Designing a nanobody against a SprT-like domain-containing protein

This site on a SprT-like domain-containing protein poses a mixed chemical problem. Acidic side chains and histidines lie among aromatic and aliphatic ones, on a surface built from helices, strands and loops. A binder must cover the greasy parts without leaving buried polar groups unpartnered.

Target sequence: MNSPVETPYGAKVAFIRSRTAWATLFGEKPAEGVYGLCDWSGDTVCVGVFRGGLQTLCHECVHAALFILDGAGVDVTESNGEPLAYLTDFLFGKGRHALWATRACRPA

Starting nanobody: QVQLVESGGGSVQAGGSLRLSCAASGVTSSILRMGWFRQAPGKQREFVAAINVNSGNAYYADSVKGRFTITRDNAKNTMYLQMDSLKPEDTAVYYCNALSVDDGGGSVYYWGQGTQVTVSS

Predicted structure:
């Protein structure tokens, strides 16, 4: 389990690859058809990527960014969508490193 | 599509109780968990409680443990939040939320419109 990533909006984000680790936090193991999930645990938004690689990570990072911005009262349409675009990019970069550059995945 | 309809919000004195309801309709078979979030003016939206649809397991934010109880009626696709020993800091707009999955296996979120809970001293 990787340490949570701080965001500029006060929320934290944790990246999870293991369905078993997800079940420890949320009380239910995701079924095989569930590729990714994004949900709150305490003050932390958890992004799970169980299957589908970087496409799944991208999808769930958008949900995490929307959760964080909506919770901070930021209108995601302001500034041509730059808050959403920036936070998604930031989370994707952090998630890719947390899940693929360390324990979860090795480059071919 | 999933639609969520909330009810039960209102005003109450500190120490009192309220019960919120959230009825789900539409394609409800894909819902993994239902839950409640809340947001006070000028504050971040925060998690309150959730219940897993398949296991029935409930989990809570630390600030509400022991005072709030979430339950679900599977036959009615309705979730309830019993809020006891209410405090002024519980004042917020409460939002019902459903976590589901789409055909690609990714998460999909549905939100209710919110219901106001006001707790007076």
């Amino acid at each position: 389990m990787n340490s949570p990533v701080e965001t500029p909006y006060g929320a934290k984000v944790a990246f999870i690859r293991s369905r078993t680790a997800w079940a420890t936090l949320f009380g239910e193991k995701p079924a095989e058809g569930v590729y990714g999930l994004c949900d709150w645990s305490g003050d932390t938004v958890c992004v799970g990527v169980f299957r589908g690689g970087l496409q799944t990570l991208c999808h769930e990072c958008v949900h995490a960014a929307l959760f964080i911005l909506d919770g901070a009262g930021v209108d995601v349409t302001e500034s041509n969508g730059e808050p959403l675009a920036y936070l998604t990019d930031f989370l994707f970069g952090k998630g890719r490193h947390a899940l693929w550059a360390t324990r979860a995945c090795r480059p071919a | 599509q999933v639609q969520l309809v909330e009810s039960g919000g209102g005003s109450v004195q500190a120490g009192g109780s309220l019960r919120l309801s959230c009825a789900a309709s539409g394609v409800t078979s894909s819902i993994l968990r239902m839950g409640w979030f809340r947001q006070a003016p000028g504050k971040q939206r925060e998690f309150v409680a959730a219940i897993n649809v398949n296991s029935g397991n409930a989990y809570y934010a630390d600030s509400v443990k022991g005072r709030f109880t979430i339950t679900r009626d599977n036959a009615k696709n309705t979730m309830y939040l019993q809020m006891d020993s209410l405090k002024p800091e519980d004042t917020a707009v409460y939002y019902c939320n459903a976590l589901s999955v789409d055909d690609g296996g990714g998460s999909v979120y549905y939100w209710g419109q919110g219901t106001q809970v006001t707790v007076s001293s």

Residues are numbered sequentially along each chain, not by an antibody scheme, and all mutations are in the binder. Every structure and binding change here is a computational prediction, not a measurement. The starting nanobody is the first lead.

1. Asp102→Asn + Gly104→Pro is predicted to impair binding severely. The original CDR3 residues only graze the target's His59 and Tyr35, respectively, and the variant has no reliable placement. Proline may restrict a loop that needs glycine's freedom, but the lost charge could also matter. The lead stays.

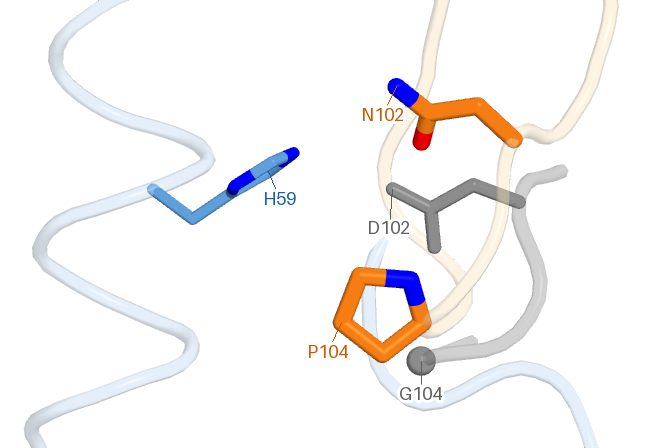
Gly104→Pro + Asp102→Asn near the target's His59, with old side chains gray, new ones orange and target residues blue. Here and below, any dashes link polar atoms that lie close in one sampled model; the discussion ignores those that don't recur across predictions.

2. Ser55→Asn + Leu99→Tyr is computed to be strongly unfavorable. In the current lead, Ser55 hydrogen-bonds to the target's Glu28, and Leu99 rests against its Leu37 and Asp39. The variant cannot be positioned with confidence, so crowding by the larger tyrosine is only a guess. Neither mutation is kept.

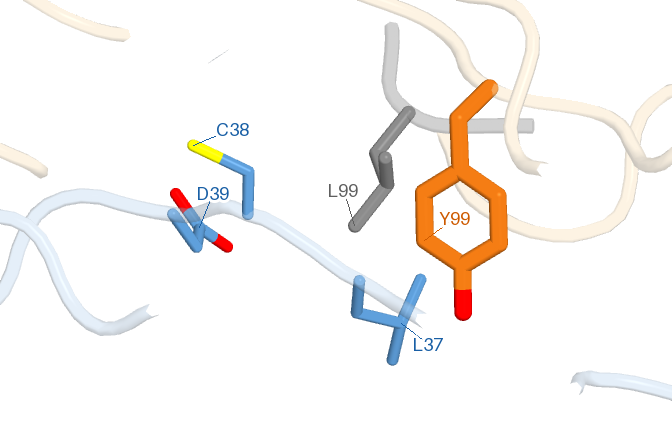
Leu99→Tyr beside the target's Leu37, Cys38 and Asp39.

3. Gly106→Ile + Tyr109→Gln leaves predicted binding essentially unchanged. Isoleucine adds packing against the target's Thr56 and His59. Glutamine keeps tyrosine's hydrogen bond to the target's Cys38 backbone but gives up the ring's packing on Cys38, His63 and Phe67, while binder Ser55 loses its bond to Glu28. Gains and losses may cancel, and the lead stands.

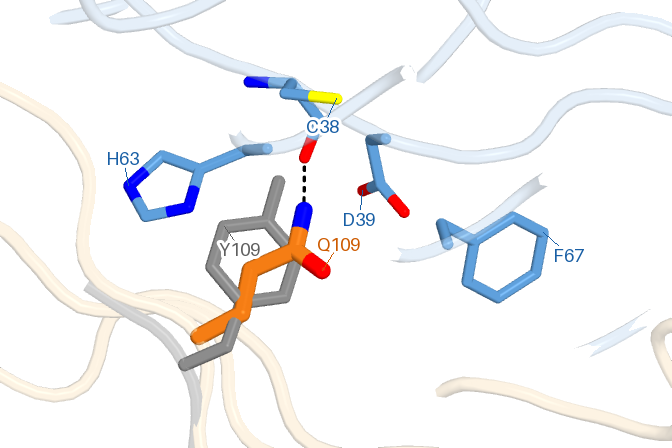
Tyr109→Gln with the target's Cys38, Asp39, His63 and Phe67.

4. Leu32→Ile + Gly106→Ile is computed to be about neutral. Residue 32 covers the target's Leu37 either way, and Ile106 now touches its Tyr35 and His59. Binder Tyr59 and Ser107 gain hydrogen bonds, but CDR3 backbone bonds to the target's Gly36 and Glu60 disappear, suggesting another even trade. Nothing is carried forward.

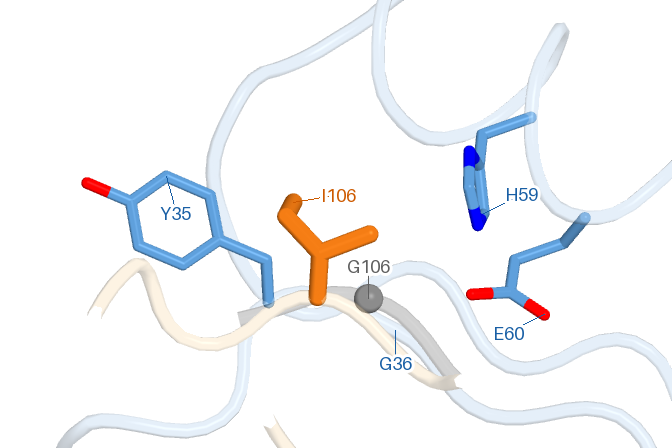
Gly106→Ile among the target's Tyr35, Gly36, His59 and Glu60.

5. Thr28→Ile + Gly106→Leu is predicted to improve binding. Binder residue 28, in CDR1, has no lasting target contact in either form. Leu106 lies against the target's helical Thr56 and His59, covering surface that glycine hardly reaches. That packing is the likelier cause, though the mutations are not separated. This variant becomes the current lead.

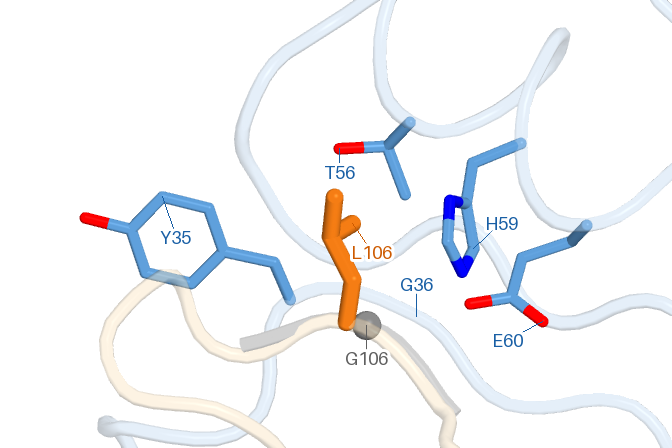
Gly106→Leu near the target's Thr56, His59 and Glu60.

6. Val101→Thr + Leu106→Ile is predicted to destabilize the complex. Thr101 still meets the target's Val34, and Ile106 retains Thr56 and His59 while adding Tyr35, so lost contacts do not explain the result. A hydroxyl may suit Val34 poorly, or isoleucine's branching near the backbone may fit less well than leucine. The lead is unchanged.

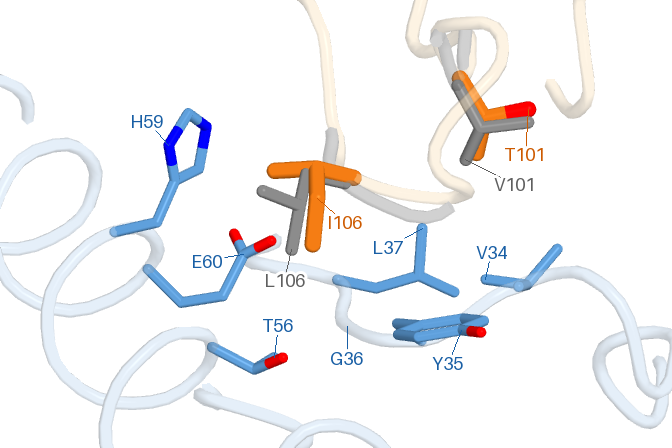
Leu106→Ile + Val101→Thr with the target's Val34, Tyr35, Thr56 and His59.

7. Asn57→Ser + Tyr59→Leu makes little difference to predicted binding. In CDR2, residue 57 remains at the fringe near the target's Gly27, and leucine takes over tyrosine's packing on its Phe26, which binder Arg33 now also touches. A smaller hydrophobic group seems adequate in this setting, but the pair is not adopted.

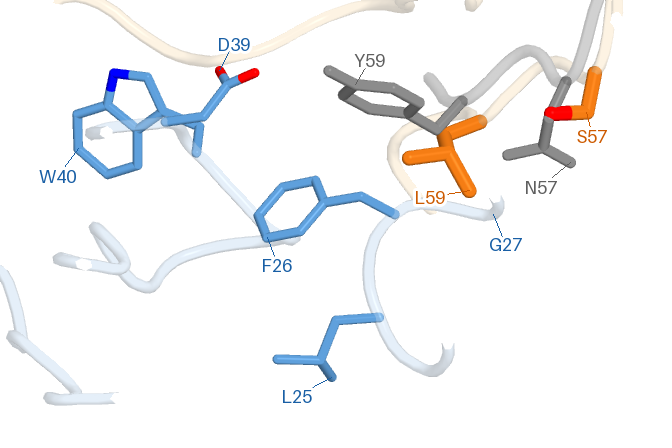
Tyr59→Leu + Asn57→Ser beside the target's Phe26 and Gly27.

8. Ser55→Lys + Tyr109→Gln is computed to be favorable. Lysine replaces serine's hydrogen bonding to the target's Glu28 with packing, without a salt bridge. Gln109 keeps the bond to the Cys38 backbone and still touches Phe67. Elsewhere, binder Arg33 packs against the target's Phe26, and binder Tyr59 bonds to the Phe26 and Gly27 backbone. The gain may come partly from these indirect adjustments. Both mutations enter the current lead.

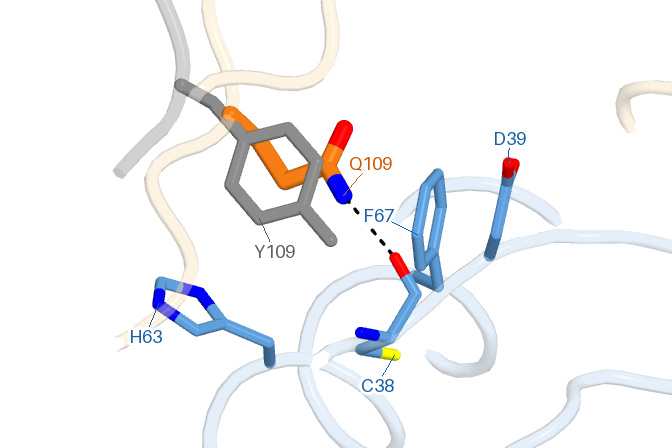
Tyr109→Gln amid the target's Cys38, Asp39, His63 and Phe67.

9. Arg33→Pro + Gly105→Ser is predicted to destabilize the complex greatly. Arg33's salt bridge to the target's Asp39 vanishes, as does Gly105's backbone pairing with its Tyr35 and Gly36. The nanobody docks differently, with Pro33 on the target's Leu25 and Ser105 on its Ala98. Either loss might undo the original arrangement, and the lead is retained.

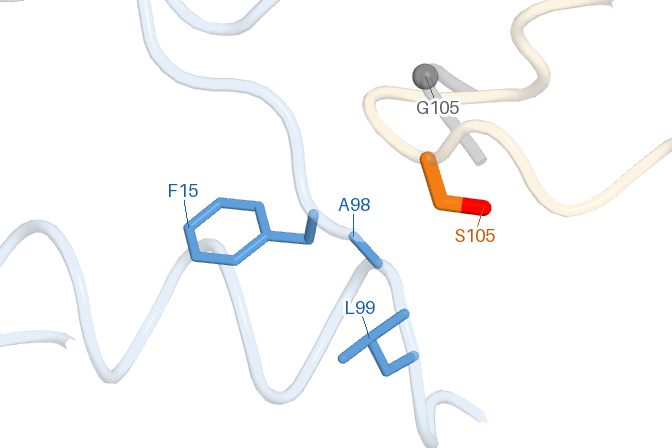
Gly105→Ser, with the two binders overlaid, near the target's Phe15, Ala98 and Leu99.

10. Val101→Trp + Gln109→Leu is computed to be highly unfavorable. Tryptophan still contacts the target's Val34, its bulk reaching no new partner. Leu109 packs on the target's Trp40 and His63 instead of Phe67, and its side chain cannot hydrogen-bond to Cys38. Framework Arg45 also loses its backbone bond to the target's Gly71. The new packing apparently cannot replace these polar links, and both mutations are dropped.

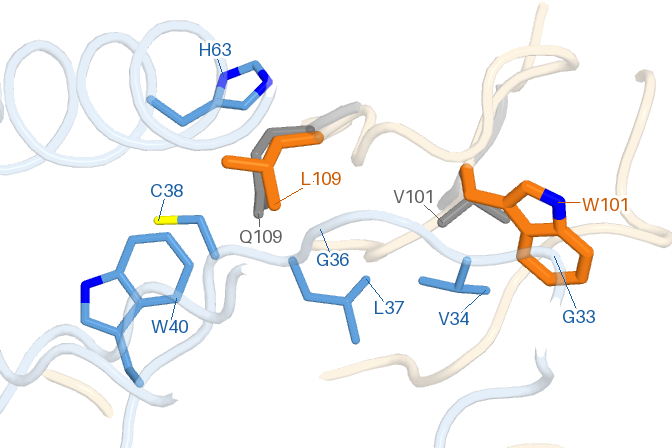
Gln109→Leu + Val101→Trp with the target's Val34, Cys38, Trp40 and His63.

11. Asn52→His + Gly105→Phe is predicted to impair binding sharply. His52 preserves the bond to the target's Phe26 backbone, and Phe105 keeps the pairing with Tyr35 and Gly36 while adding packing on Tyr35. Binder Arg33 stops packing on Phe26, but that hardly explains so large a drop. Strain from replacing glycine is one possibility. The lead holds.

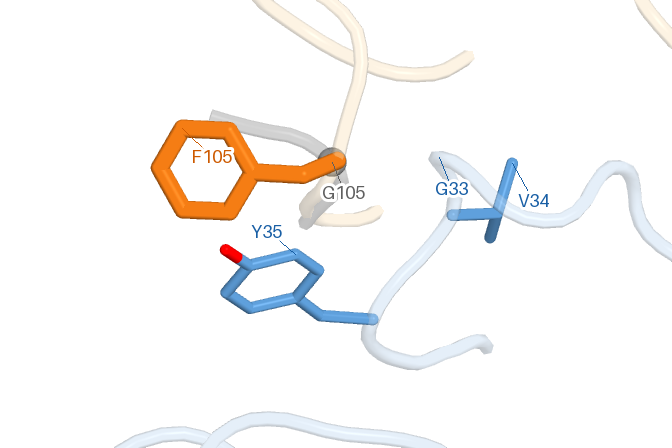
Gly105→Phe beside the target's Gly33, Val34 and Tyr35.

12. Ile28→Thr + Gln109→Tyr is predicted to destabilize the complex. Thr28 makes no stable contact, while tyrosine keeps the bond to the target's Cys38 and restores packing on Cys38 and His63. However, binder Arg45 and Tyr59 lose their bonds to the target's backbone. The ring may shift the binder, or Ile28 may help indirectly. Neither reversion is kept.

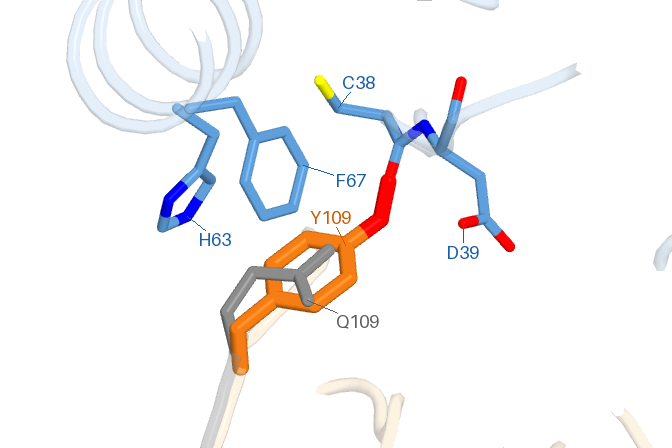
Gln109→Tyr with the target's Cys38, Asp39, His63 and Phe67.

13. Lys55→Ser + Gln109→Arg is predicted to stabilize the complex. Ser55 only brushes the target's Glu28. Arginine retains the Cys38 backbone bond and Phe67 packing and adds a salt bridge to the target's Asp39. Binder Arg33 gains a bond to the Phe26 backbone, while Tyr59 loses its bond to Gly27. Arginine's long, positively charged side chain plausibly suits this partly aromatic, partly acidic spot. The variant becomes the current lead.

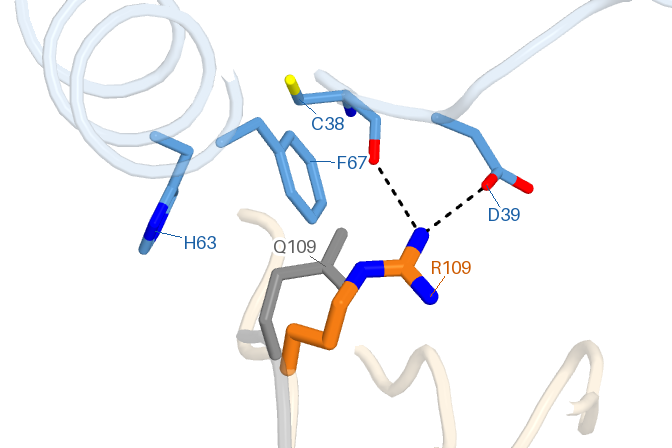
Gln109→Arg among the target's Cys38, Asp39, His63 and Phe67.

14. Leu99→Asp + Leu106→Ser is computed to be very unfavorable. The leucines cover the target's Leu37 and Asp39, and its Thr56 and His59, respectively, and no dependable complex emerges without them. Both replacements remove hydrophobic surface, and Asp99 would probably be repelled by the target's Asp39. The leucines stay.

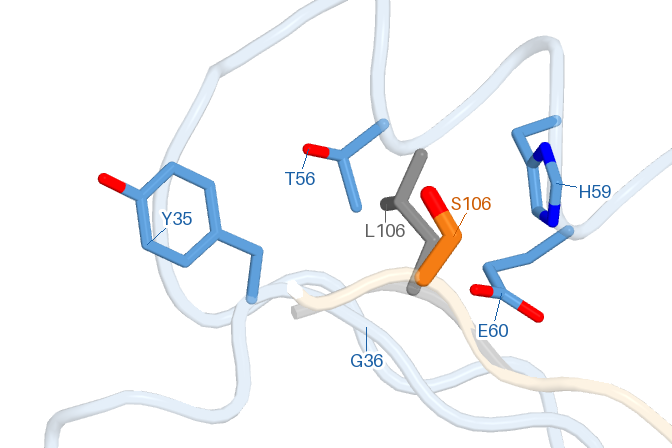
Leu106→Ser, shown in an overlay, near the target's Thr56, His59 and Glu60.

15. Tyr59→Leu + Arg109→Phe is predicted to impair binding. Leu59 trades a hydrogen bond to the target's Phe26 backbone for packing. Phe109 touches the target's Cys38 and His63 but forfeits the Cys38 bond, the Asp39 salt bridge and the Phe67 contact, and binder Ser107 loses its pairing with Gly36. Since Leu59 is tolerated in trial 7, losing arginine is the stronger suspect. The lead remains.

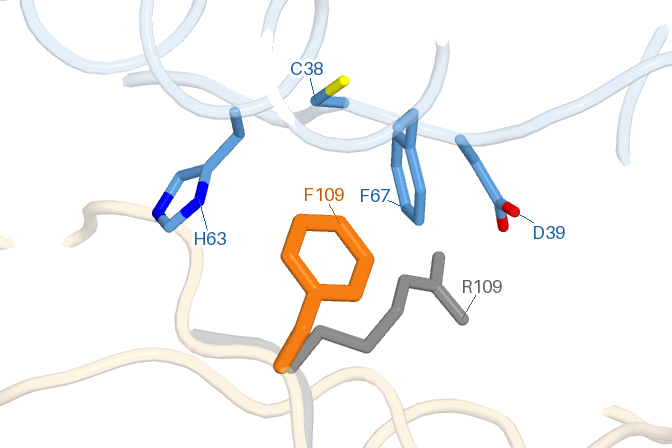
Arg109→Phe beside the target's Cys38, Asp39, His63 and Phe67.

16. Arg33→Tyr + Val101→Thr is predicted to destabilize the complex substantially. Tyrosine still packs on the target's Phe26 and finds a hydrogen bond to its Trp22, but the Asp39 salt bridge and Phe26 backbone bond are gone. Thr101 stays on the target's Val34. Lost charge pairing is a plausible cause, although Thr101 also features in the setback of trial 6. Both are discarded.

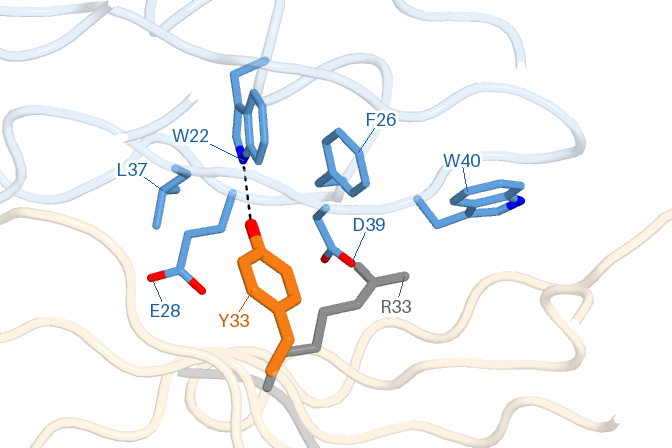
Arg33→Tyr with the target's Trp22, Phe26 and Asp39.

17. Asn52→Thr + Ser107→Tyr is computed to be markedly unfavorable. In the current lead, Asn52 bonds to the target's Phe26 backbone. Ser107 pairs with the target's Gly36, touches Leu37 and hydrogen-bonds with His59, Glu60 and His63. The variant yields no trustworthy structure; tyrosine probably overfills this narrow space between strand and helix. The lead is kept.

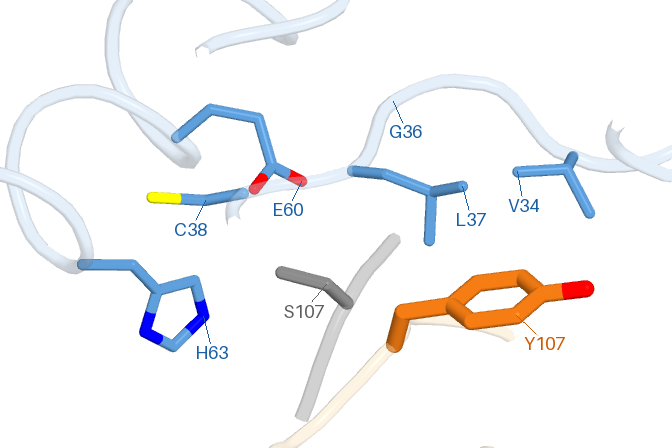
Ser107→Tyr among the target's Gly36, Leu37, Glu60 and His63.

The best design is the one from trial 13, which differs from the start by Thr28→Ile + Gly106→Leu + Tyr109→Arg. Its interface is modelled confidently, and its predicted binding is far better than the starting nanobody's.

Final sequence: QVQLVESGGGSVQAGGSLRLSCAASGVISSILRMGWFRQAPGKQREFVAAINVNSGNAYYADSVKGRFTITRDNAKNTMYLQMDSLKPEDTAVYYCNALSVDDGGLSVRYWGQGTQVTVSS

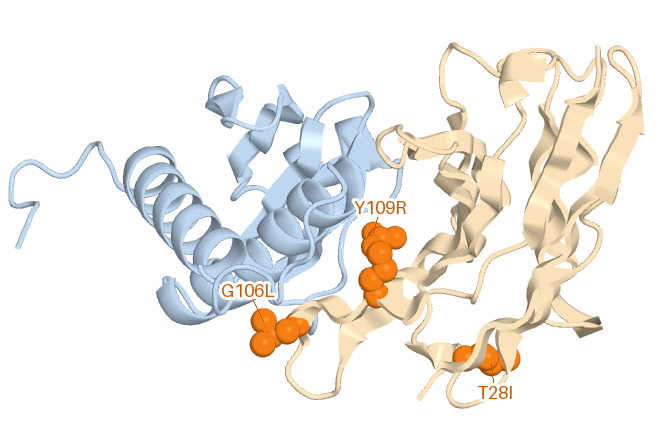
The whole final complex, with the target pale blue, the binder pale orange and side chains that differ from the start as orange spheres.

Because mutations come in pairs, individual preferences remain inferences. The predictions favor a CDR3 that pairs with the target's Tyr35 and Gly36 backbone, with glycine at 105 and a small serine at 107 facing His59, Glu60 and His63. Around these, they favor moderate aliphatic side chains: Leu99 on the target's Leu37, Val101 on its Val34, and Leu106 on its Thr56 and His59. The target's Asp39 appears best served by arginines at binder positions 33 and 109, the latter also bonding to the Cys38 backbone. Binder Asn52 and Tyr59 bond to the target's Phe26 backbone, while framework Phe37, Arg45 and Trp111 meet its Trp40, Asp70 and Phe67, respectively. The predictions disfavor designs that remove these arginines, put a purely hydrophobic residue at 109, place polar or bulky aromatic groups at 99 or 101, or replace Gly104, Gly105 or Ser107 with larger or stiffer residues.